Swapping side chains on a minibinder for a tetratricopeptide repeat protein

The target is a tetratricopeptide repeat protein from Streptosporangiales.

Target sequence: LSLSNLGVTYSELGRPDQALPVTEEALQIYRELAEAYPDRYRLDLALSLSELGNRYSELGRPGEARQVRDEAQSLLLTSASPSE

Starting binder sequence: SRERENIRELFATARRYEREYERAARELRRDDDAIIRALASSYFRRMSFLLDFISNLLRSRRSSSSSTLRLFRRELERLSREFDELRRERRRRR

The two are predicted to dock like this:
Amino acid sequence: LSLSNLGVTYSELGRPDQALPVTEEALQIYRELAEAYPDRYRLDLALSLSELGNRYSELGRPGEARQVRDEAQSLLLTSASPSE
Amino acid sequence: SRERENIRELFATARRYEREYERAARELRRDDDAIIRALASSYFRRMSFLLDFISNLLRSRRSSSSSTLRLFRRELERLSREFDELRRERRRRR
């Protein structure tokens, strides 16, 4: 159970303005963890960014939603794979 | 390549989990308890995110590290356990 779940809970209760700061706090925690242990926490960071994007979309801020969703995608990609 | 085969296997796993839990997620998202609704929504959104990302890896022929793919598999398995726990919690409450 995490701050990300609390943010989703606020959103499902129809309080997206209250969900945003909780989602941002969870994101900051995962940024710190991913800096220390990137292989372990990279997915959690990307999921937190995806949830932040959902919060921005709910608040009518689509440019910000796109930026954080793009960041989530980029975190999970590596350099080009060897040719198949 | 072995990497592409691993991605295809993971996609099949993610698609299986999303299909398996899709009905349960819809039912739980209509539950009387707002906490149950929120958790079901969160868990299914995470499954859907993983499935969508893995699908895009296959479509775009882009790659991810083997350590990242292991994290995806671990997360899918965790979400499956969380869904099953949520379904048990709902049954106990009834």

Every gain, loss and tie described here, like every structure, is computed rather than measured.

Problem 1. The parent, meaning the best design so far, is initially the starting binder. On its second helix, Leu39 rests against target Asn5 and Ser41 hydrogen-bonds to target Glu12. What does Leu39Asn/Ser41Thr do?

Solution. Predicted affinity is higher, and this mutant becomes the parent. Asn39 hydrogen-bonds to target Asn5, while Thr41 keeps the bond to target Glu12 and adds packing. Pairing two amides may help, as may threonine's extra methyl group.

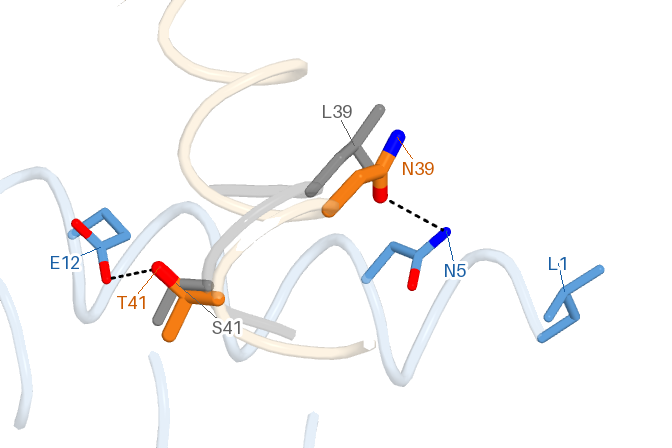
Ser41Thr and Leu39Asn near target Leu1, Asn5 and Glu12, with old side chains gray, new ones orange and target residues blue. Only one of the repeated predictions is pictured each time, with dashes for its possible hydrogen bonds; the description keeps to bonds found in a majority of the models.

Problem 2. On the binder's second helix, Ala34 has no steady partner, while Phe53 lies against target Gln73, Leu76 and Leu77. How does Ala34Gly/Phe53His fare?

Solution. The mutant has lower predicted affinity and no reliable placement on the target, so the parent stays. Histidine may be too polar for the leucine patch, and flexible glycine may weaken the helix.

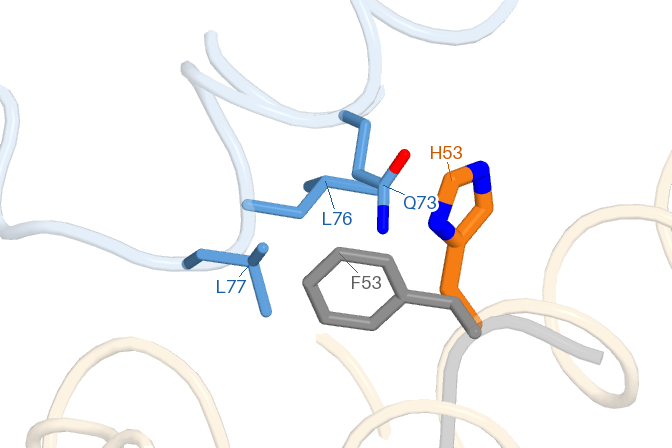
Phe53His with target Gln73, Leu76 and Leu77.

Problem 3. Binder Asn39 hydrogen-bonds to target Asn5. Thr68, on the binder's third helix, hydrogen-bonds to target Arg42 and touches Leu76. What follows from Asn39Leu/Thr68Val?

Solution. Predicted affinity is lower, the pose is uncertain, and the mutant is dropped. Neither new side chain can form a hydrogen bond, but this pairing cannot show whether both losses matter.

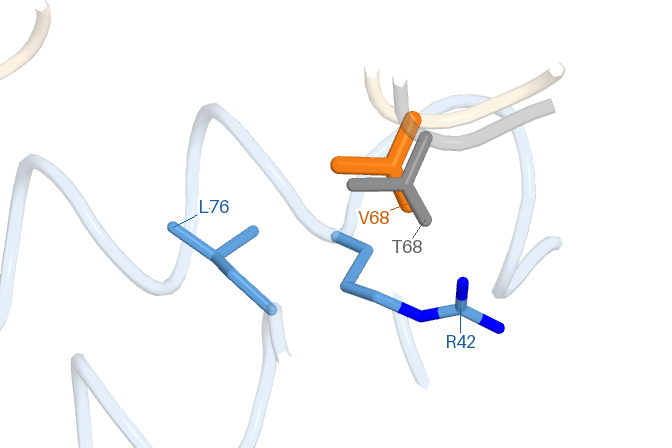
Thr68Val with target Arg42 and Leu76.

Problem 4. Glu75, on the binder's third helix, touches target Leu43 and Leu47 and sits near the similarly charged Asp44. What is the effect of Glu75Met?

Solution. It lowers predicted affinity, so Glu75 stays. No dependable pose emerges, and the parent's contacts do not explain the loss, since methionine removes a possible repulsion and ought to suit leucines.

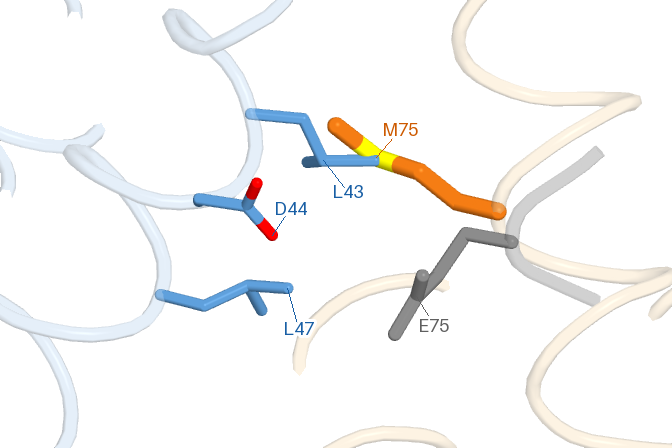
Glu75Met laid onto the parent's pose, with target Leu43, Asp44 and Leu47.

Problem 5. On the binder's second helix, Ala34 lacks a steady contact and Leu50 only grazes target Leu43. What does Ala34Ile/Leu50Met do?

Solution. Both swaps are kept, because predicted affinity is higher. Ile34 reaches target Glu12 and Leu13, while Met50 remains marginal against target Leu43. The added packing at 34 is the likelier cause, although it is not tested alone.

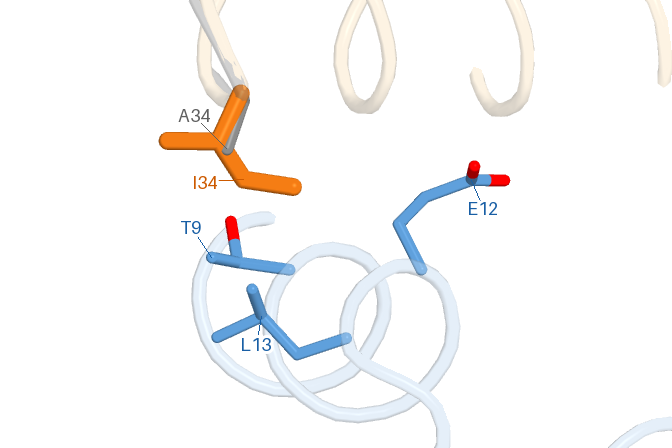
Ala34Ile with target Thr9, Glu12 and Leu13.

Problem 6. Arg29, on the binder's first helix, forms a salt bridge with target Glu12. Leu57, on its second, brushes target Leu77. How does Arg29Lys/Leu57Phe compare with the parent?

Solution. Its predicted affinity is much lower, with no trustworthy pose, and the parent stands. Lysine keeps the charge but may lack arginine's reach and bonding geometry, or phenylalanine may be too bulky at 57.

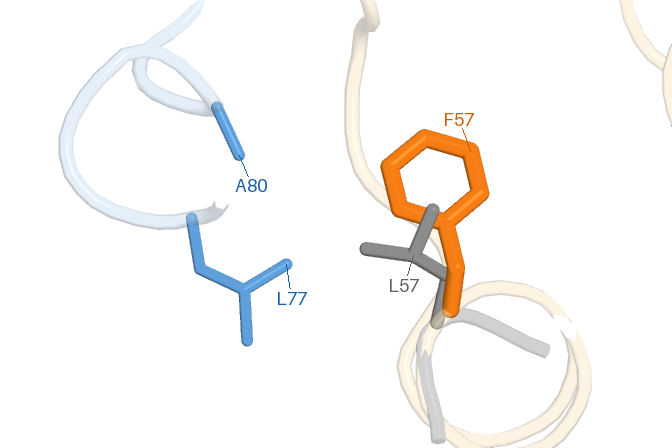
Leu57Phe with target Leu77 and Ala80.

Problem 7. Ala38, on the binder's second helix, nestles against target Val8 and Thr9. Ser66, on its third, has no steady partner. What happens with Ala38Leu/Ser66Leu?

Solution. Predicted affinity comes out lower, and neither swap is kept. Leu38 only skims target Asn5 and Thr9. Although contacts appear elsewhere, binder Ile34 loses its packing and Thr41 its hydrogen bond, suggesting that leucine pries this end of the helix off the target.

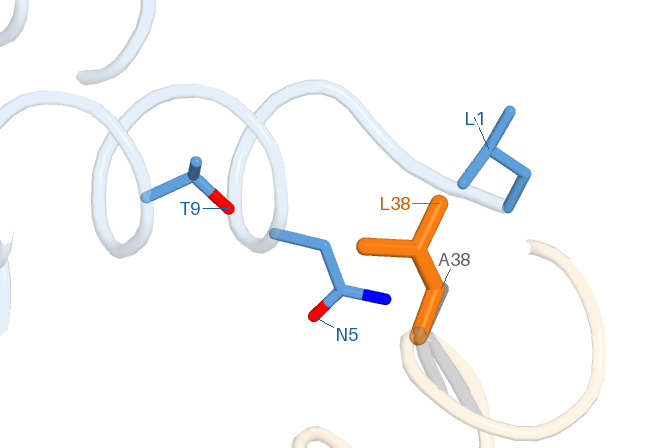
Ala38Leu with target Leu1, Asn5 and Thr9, the parent laid onto the mutant's pose.

Problem 8. In the binder, second-helix Ser42 touches target Val8, loop residue Ser63 grazes target Leu77, and third-helix Leu71 meets target Leu43. What does Ser42Leu/Ser63Asn/Leu71Ser do?

Solution. Higher predicted affinity makes this mutant the parent. Leu42 spreads across target Ser4, Asn5, Val8 and Glu51, Asn63 forms a backbone-to-backbone hydrogen bond with target Thr78, and Ser71 still meets target Leu43. Binder Ser67 gains a hydrogen bond to target Asp39, though binder Glu75 is again near target Asp44. Leucine plausibly fills space that serine leaves empty, but the credit cannot be divided.

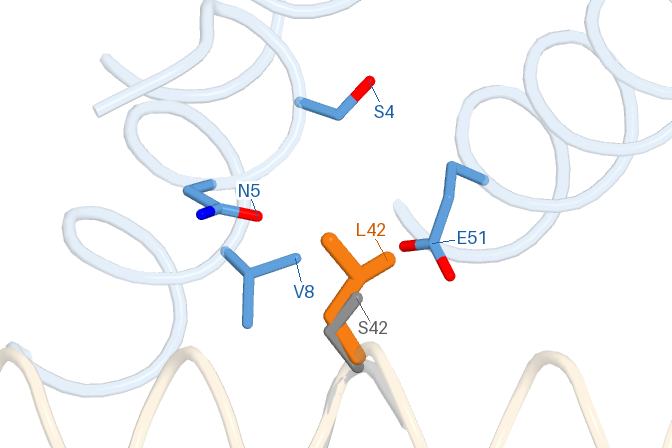
Ser42Leu with target Ser4, Asn5, Val8 and Glu51.

Problem 9. Glu3, on the binder's first helix, has no steady target contact. Binder Ser71 and Glu75 both touch target Leu43, and Glu75 also meets target Leu47 near Asp44. How does Glu3Asp/Ser71Gly/Glu75Ile fare?

Solution. Predicted affinity is far lower, and the mutant, which cannot be placed with confidence, is discarded. Replacing Glu75 is already suspect, and glycine may add to the cost by loosening the third helix.

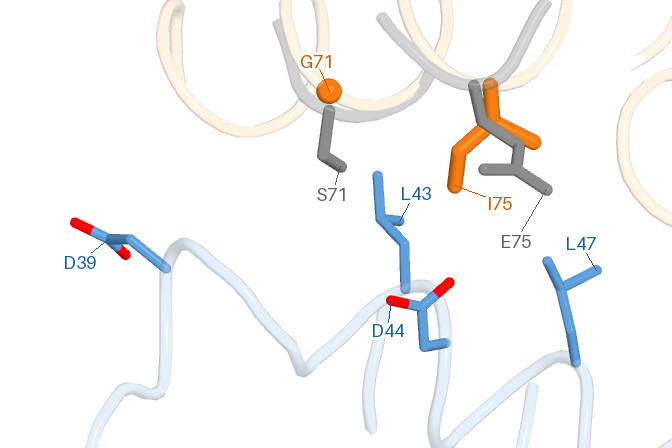
Glu75Ile and Ser71Gly with target Asp39, Leu43, Asp44 and Leu47.

Problem 10. Arg46, on the binder's second helix, lies against target Leu47. What is the effect of Arg46Tyr?

Solution. Tyrosine gives lower predicted affinity, so arginine stays. The ring still touches target Leu47, but binder Ile34 loses contact with target Glu12. A positive charge may suit the nearby acidic target residues Asp44 and Glu51, though no salt bridge is modelled.

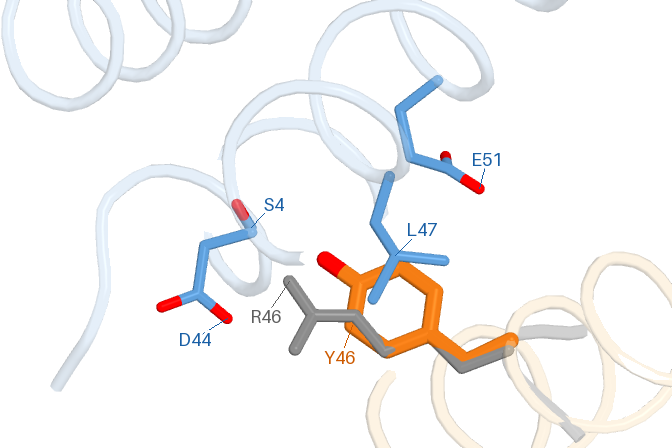
Arg46Tyr with target Ser4, Asp44, Leu47 and Glu51.

Problem 11. Binder Glu3 has no steady partner, Asn39 bonds to target Asn5, and the binder's loop residue Ser64 hydrogen-bonds to the backbone of target Leu76. What follows from Glu3Arg/Asn39Leu/Ser64Pro?

Solution. The result is much lower predicted affinity and an unreliable pose, leaving the parent in place. Leucine and proline cannot make the old side-chain hydrogen bonds, and proline may also distort the loop. An effect of the charge reversal cannot be excluded.

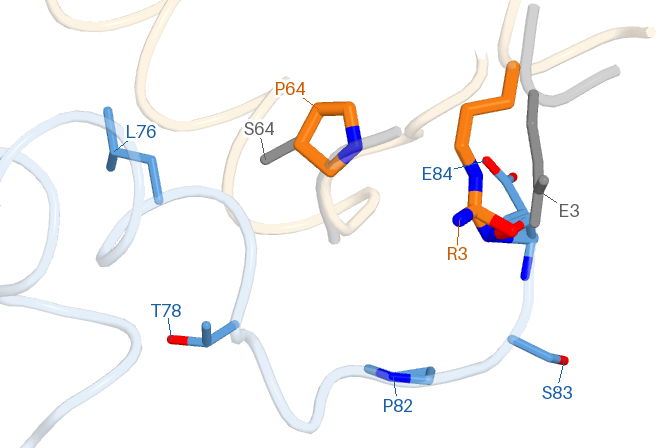
Ser64Pro and Glu3Arg with target Leu76, Thr78, Pro82, Ser83 and Glu84.

Problem 12. Binder Glu3 still lacks a partner, and Glu75 still lies against target Leu43 and Leu47, near Asp44. What does Glu3Gln/Glu75Leu do?

Solution. Predicted affinity is lower, and both glutamates stay. Leu75 touches target Leu43 but not Leu47. With methionine and isoleucine also appearing in losing mutants, position 75 seems to prefer glutamate to a hydrophobic residue, perhaps because it is partly exposed to water.

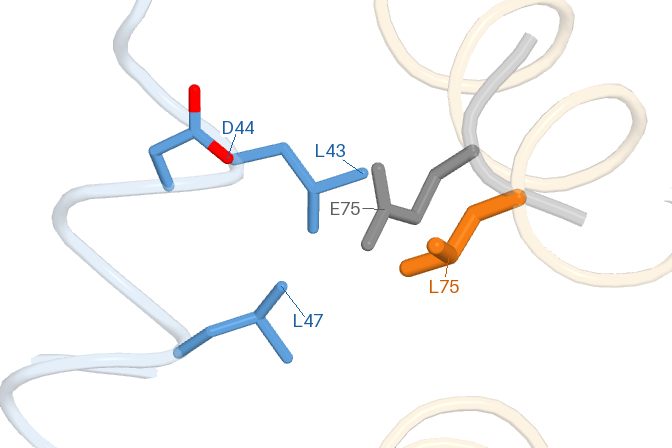
Glu75Leu with target Leu43, Asp44 and Leu47.

Problem 13. Arg45, on the binder's second helix, touches target Glu51 and Asn54, forms a salt bridge with that glutamate, and sits near target Arg55. How does Arg45Asn compare?

Solution. This single swap yields higher predicted affinity and is carried forward. Asn45 hydrogen-bonds to target Glu51, binder Phe49 gains contact with target Ala46, and binder Asp52 bonds to target Gln73. The short, neutral amide probably keeps a useful polar contact while escaping repulsion from target Arg55.

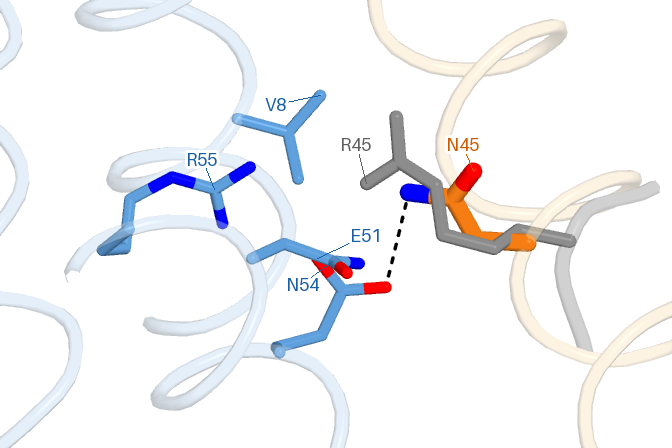
Arg45Asn with target Val8, Glu51, Asn54 and Arg55.

Problem 14. Arg62, in the binder's loop, rests on target Leu77, and binder Glu75 on target Leu43. What happens with Arg62Phe/Glu75Ile?

Solution. Predicted affinity is far lower, so neither swap survives. Both new residues keep the old partners, but binder Leu42 loses target Asn5 and binder Ser71 loses target Leu43, while other contacts appear. These shifts hardly explain so large a loss, though it fits the pattern at position 75.

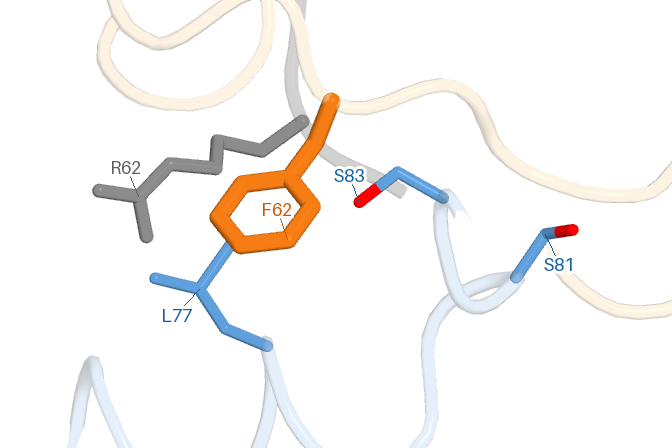
Arg62Phe with target Leu77, Ser81 and Ser83.

Problem 15. Binder Leu42 covers target Asn5, Val8 and Glu51, and binder Ser71 touches target Leu43. How does Leu42Asn/Ser71Ile fare?

Solution. The parent stays, as the mutant's predicted affinity is lower. Asn42 makes only glancing contact with target Asn5 and Val8, while Ile71 keeps target Leu43. Thinner packing at 42 is a plausible cause, despite a new hydrogen bond from binder Asn56 to target Gln73.

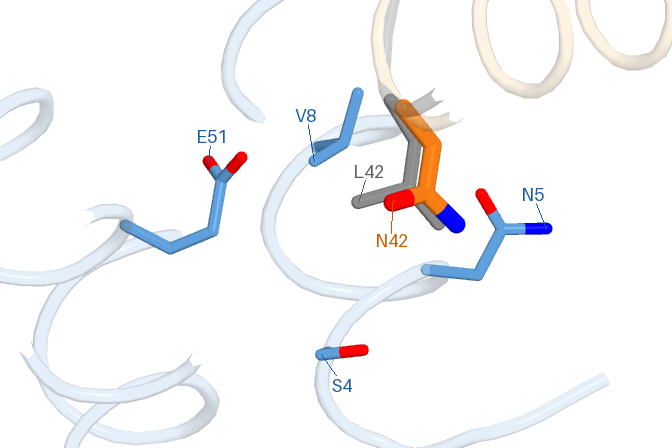
Leu42Asn with target Ser4, Asn5, Val8 and Glu51.

Problem 16. Met47, on the binder's second helix, has no steady target contact. On its third, Thr68 touches target Leu76, while Phe72 touches target Leu43 and Leu76. What does Met47Leu/Thr68Val/Phe72Ile do?

Solution. Predicted affinity is higher, and all three swaps are kept. Binder Leu47 has no steady partner, Val68 keeps target Leu76, and Ile72 retains only target Leu43. Binder Ile34 and Phe49 gain contact with target Thr9 and Gln73, respectively, so the helices may settle better. Unlike in Problem 3, the parent's Thr68 has no hydrogen bond to the target to lose, and Asn39 is retained, which may explain why valine is now tolerated.

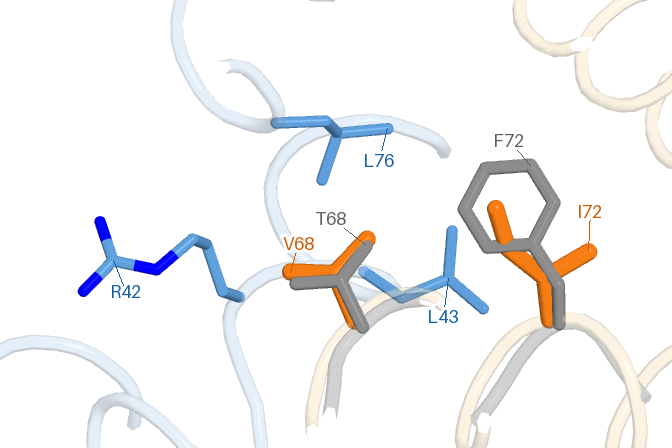
Thr68Val and Phe72Ile with target Arg42, Leu43 and Leu76.

Problem 17. Binder Asn45 touches and hydrogen-bonds to target Glu51, and binder Phe53 covers target Gln73, Leu76 and Leu77. What follows from Asn45Arg/Phe53Met?

Solution. Much lower predicted affinity rules this mutant out. Arg45 finds a salt bridge with target Glu58 but again approaches target Arg55, and Met53 holds only target Leu76. Binder Ser67 loses its bond to target Asp39, though binder Leu57 and Glu75 gain packing. Renewed repulsion and the loss of the broad ring may both contribute.

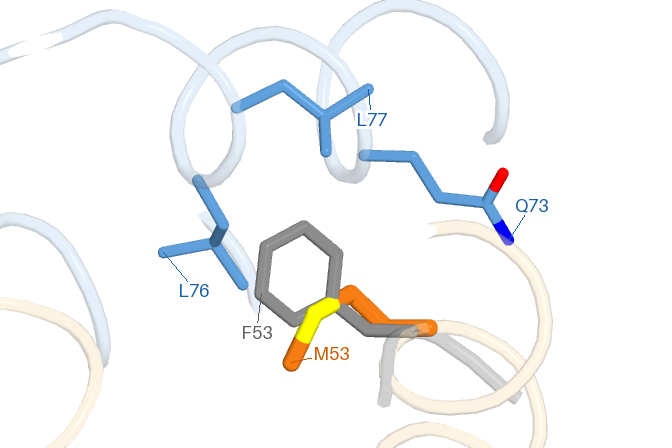
Phe53Met with target Gln73, Leu76 and Leu77.

Problem 18. The backbone of binder loop residue Asn63 bonds to that of target Thr78. Ser67, on the binder's third helix, touches and hydrogen-bonds to target Asp39. What is the effect of Asn63His/Ser67Phe?

Solution. Predicted affinity is essentially unchanged, and the parent is retained. His63 keeps the backbone bond, which needs no particular side chain. Phe67 trades the hydrogen bond for packing against target Asp39 and Arg40, and binder Thr41 loses its packing against target Glu12. The gains and losses seem to cancel.

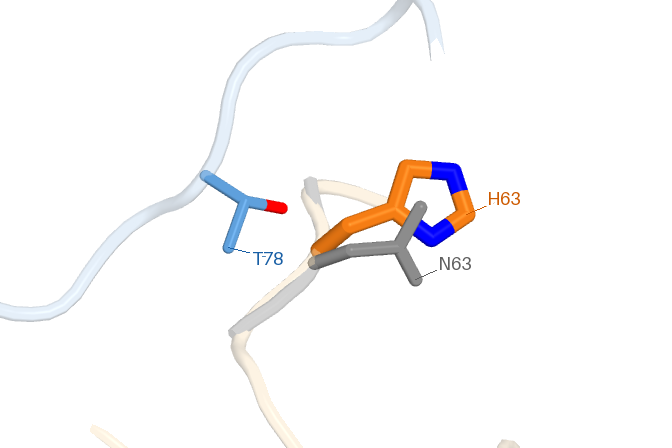
Asn63His with target Thr78.

The best design is the mutant from Problem 16, with far higher predicted affinity than the start and a confidently modelled interface. It carries Ala34Ile/Leu39Asn/Ser41Thr/Ser42Leu/Arg45Asn/Met47Leu/Leu50Met/Ser63Asn/Thr68Val/Leu71Ser/Phe72Ile.

Final binder sequence: SRERENIRELFATARRYEREYERAARELRRDDDIIIRANATLYFNRLSFMLDFISNLLRSRRNSSSSVLRSIRRELERLSREFDELRRERRRRR

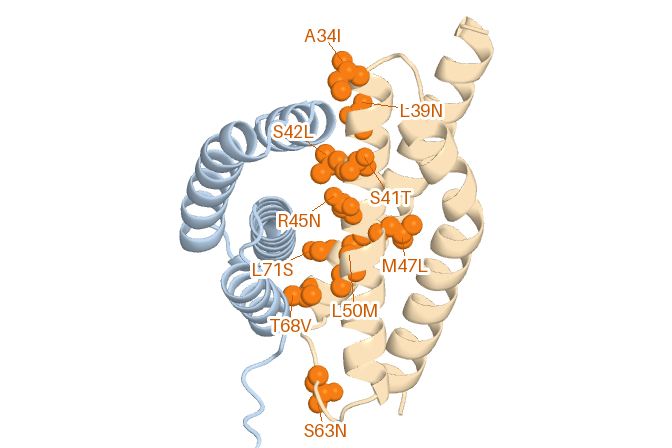
The whole final complex, with the target pale blue, the binder pale orange and side chains that differ from the start as orange spheres.

The predictions favor a binder whose second helix carries most of the interface. Facing the target's Asn5 to Leu13 stretch, they favor hydrophobic Ile34 and Leu42, a small Ala38, and hydrogen-bonding Asn39 and Thr41, with binder Arg29 bridging to target Glu12. Further along, neutral Asn45 suits target Glu51, binder position 46 prefers arginine to tyrosine, and the rings of binder Phe49 and Phe53 cover the surface around target Leu47, Leu76 and Leu77.

In the binder's loop and third helix, the favored design keeps hydrogen bonds from positions 63 and 64, with Val68 against target Leu76 and binder Ser71, Ile72 and Glu75 around target Leu43. Positions 63 and 67 appear to tolerate other side chains. The predictions disfavor bulk at 38, arginine at 45 and hydrophobic replacements at 75, and they caution against glycine in the helices, proline at 64 and replacing Phe53. Only the preferences at 45, 46 and 75 rest on single swaps, and the others are inferred from combined swaps and modelled contacts.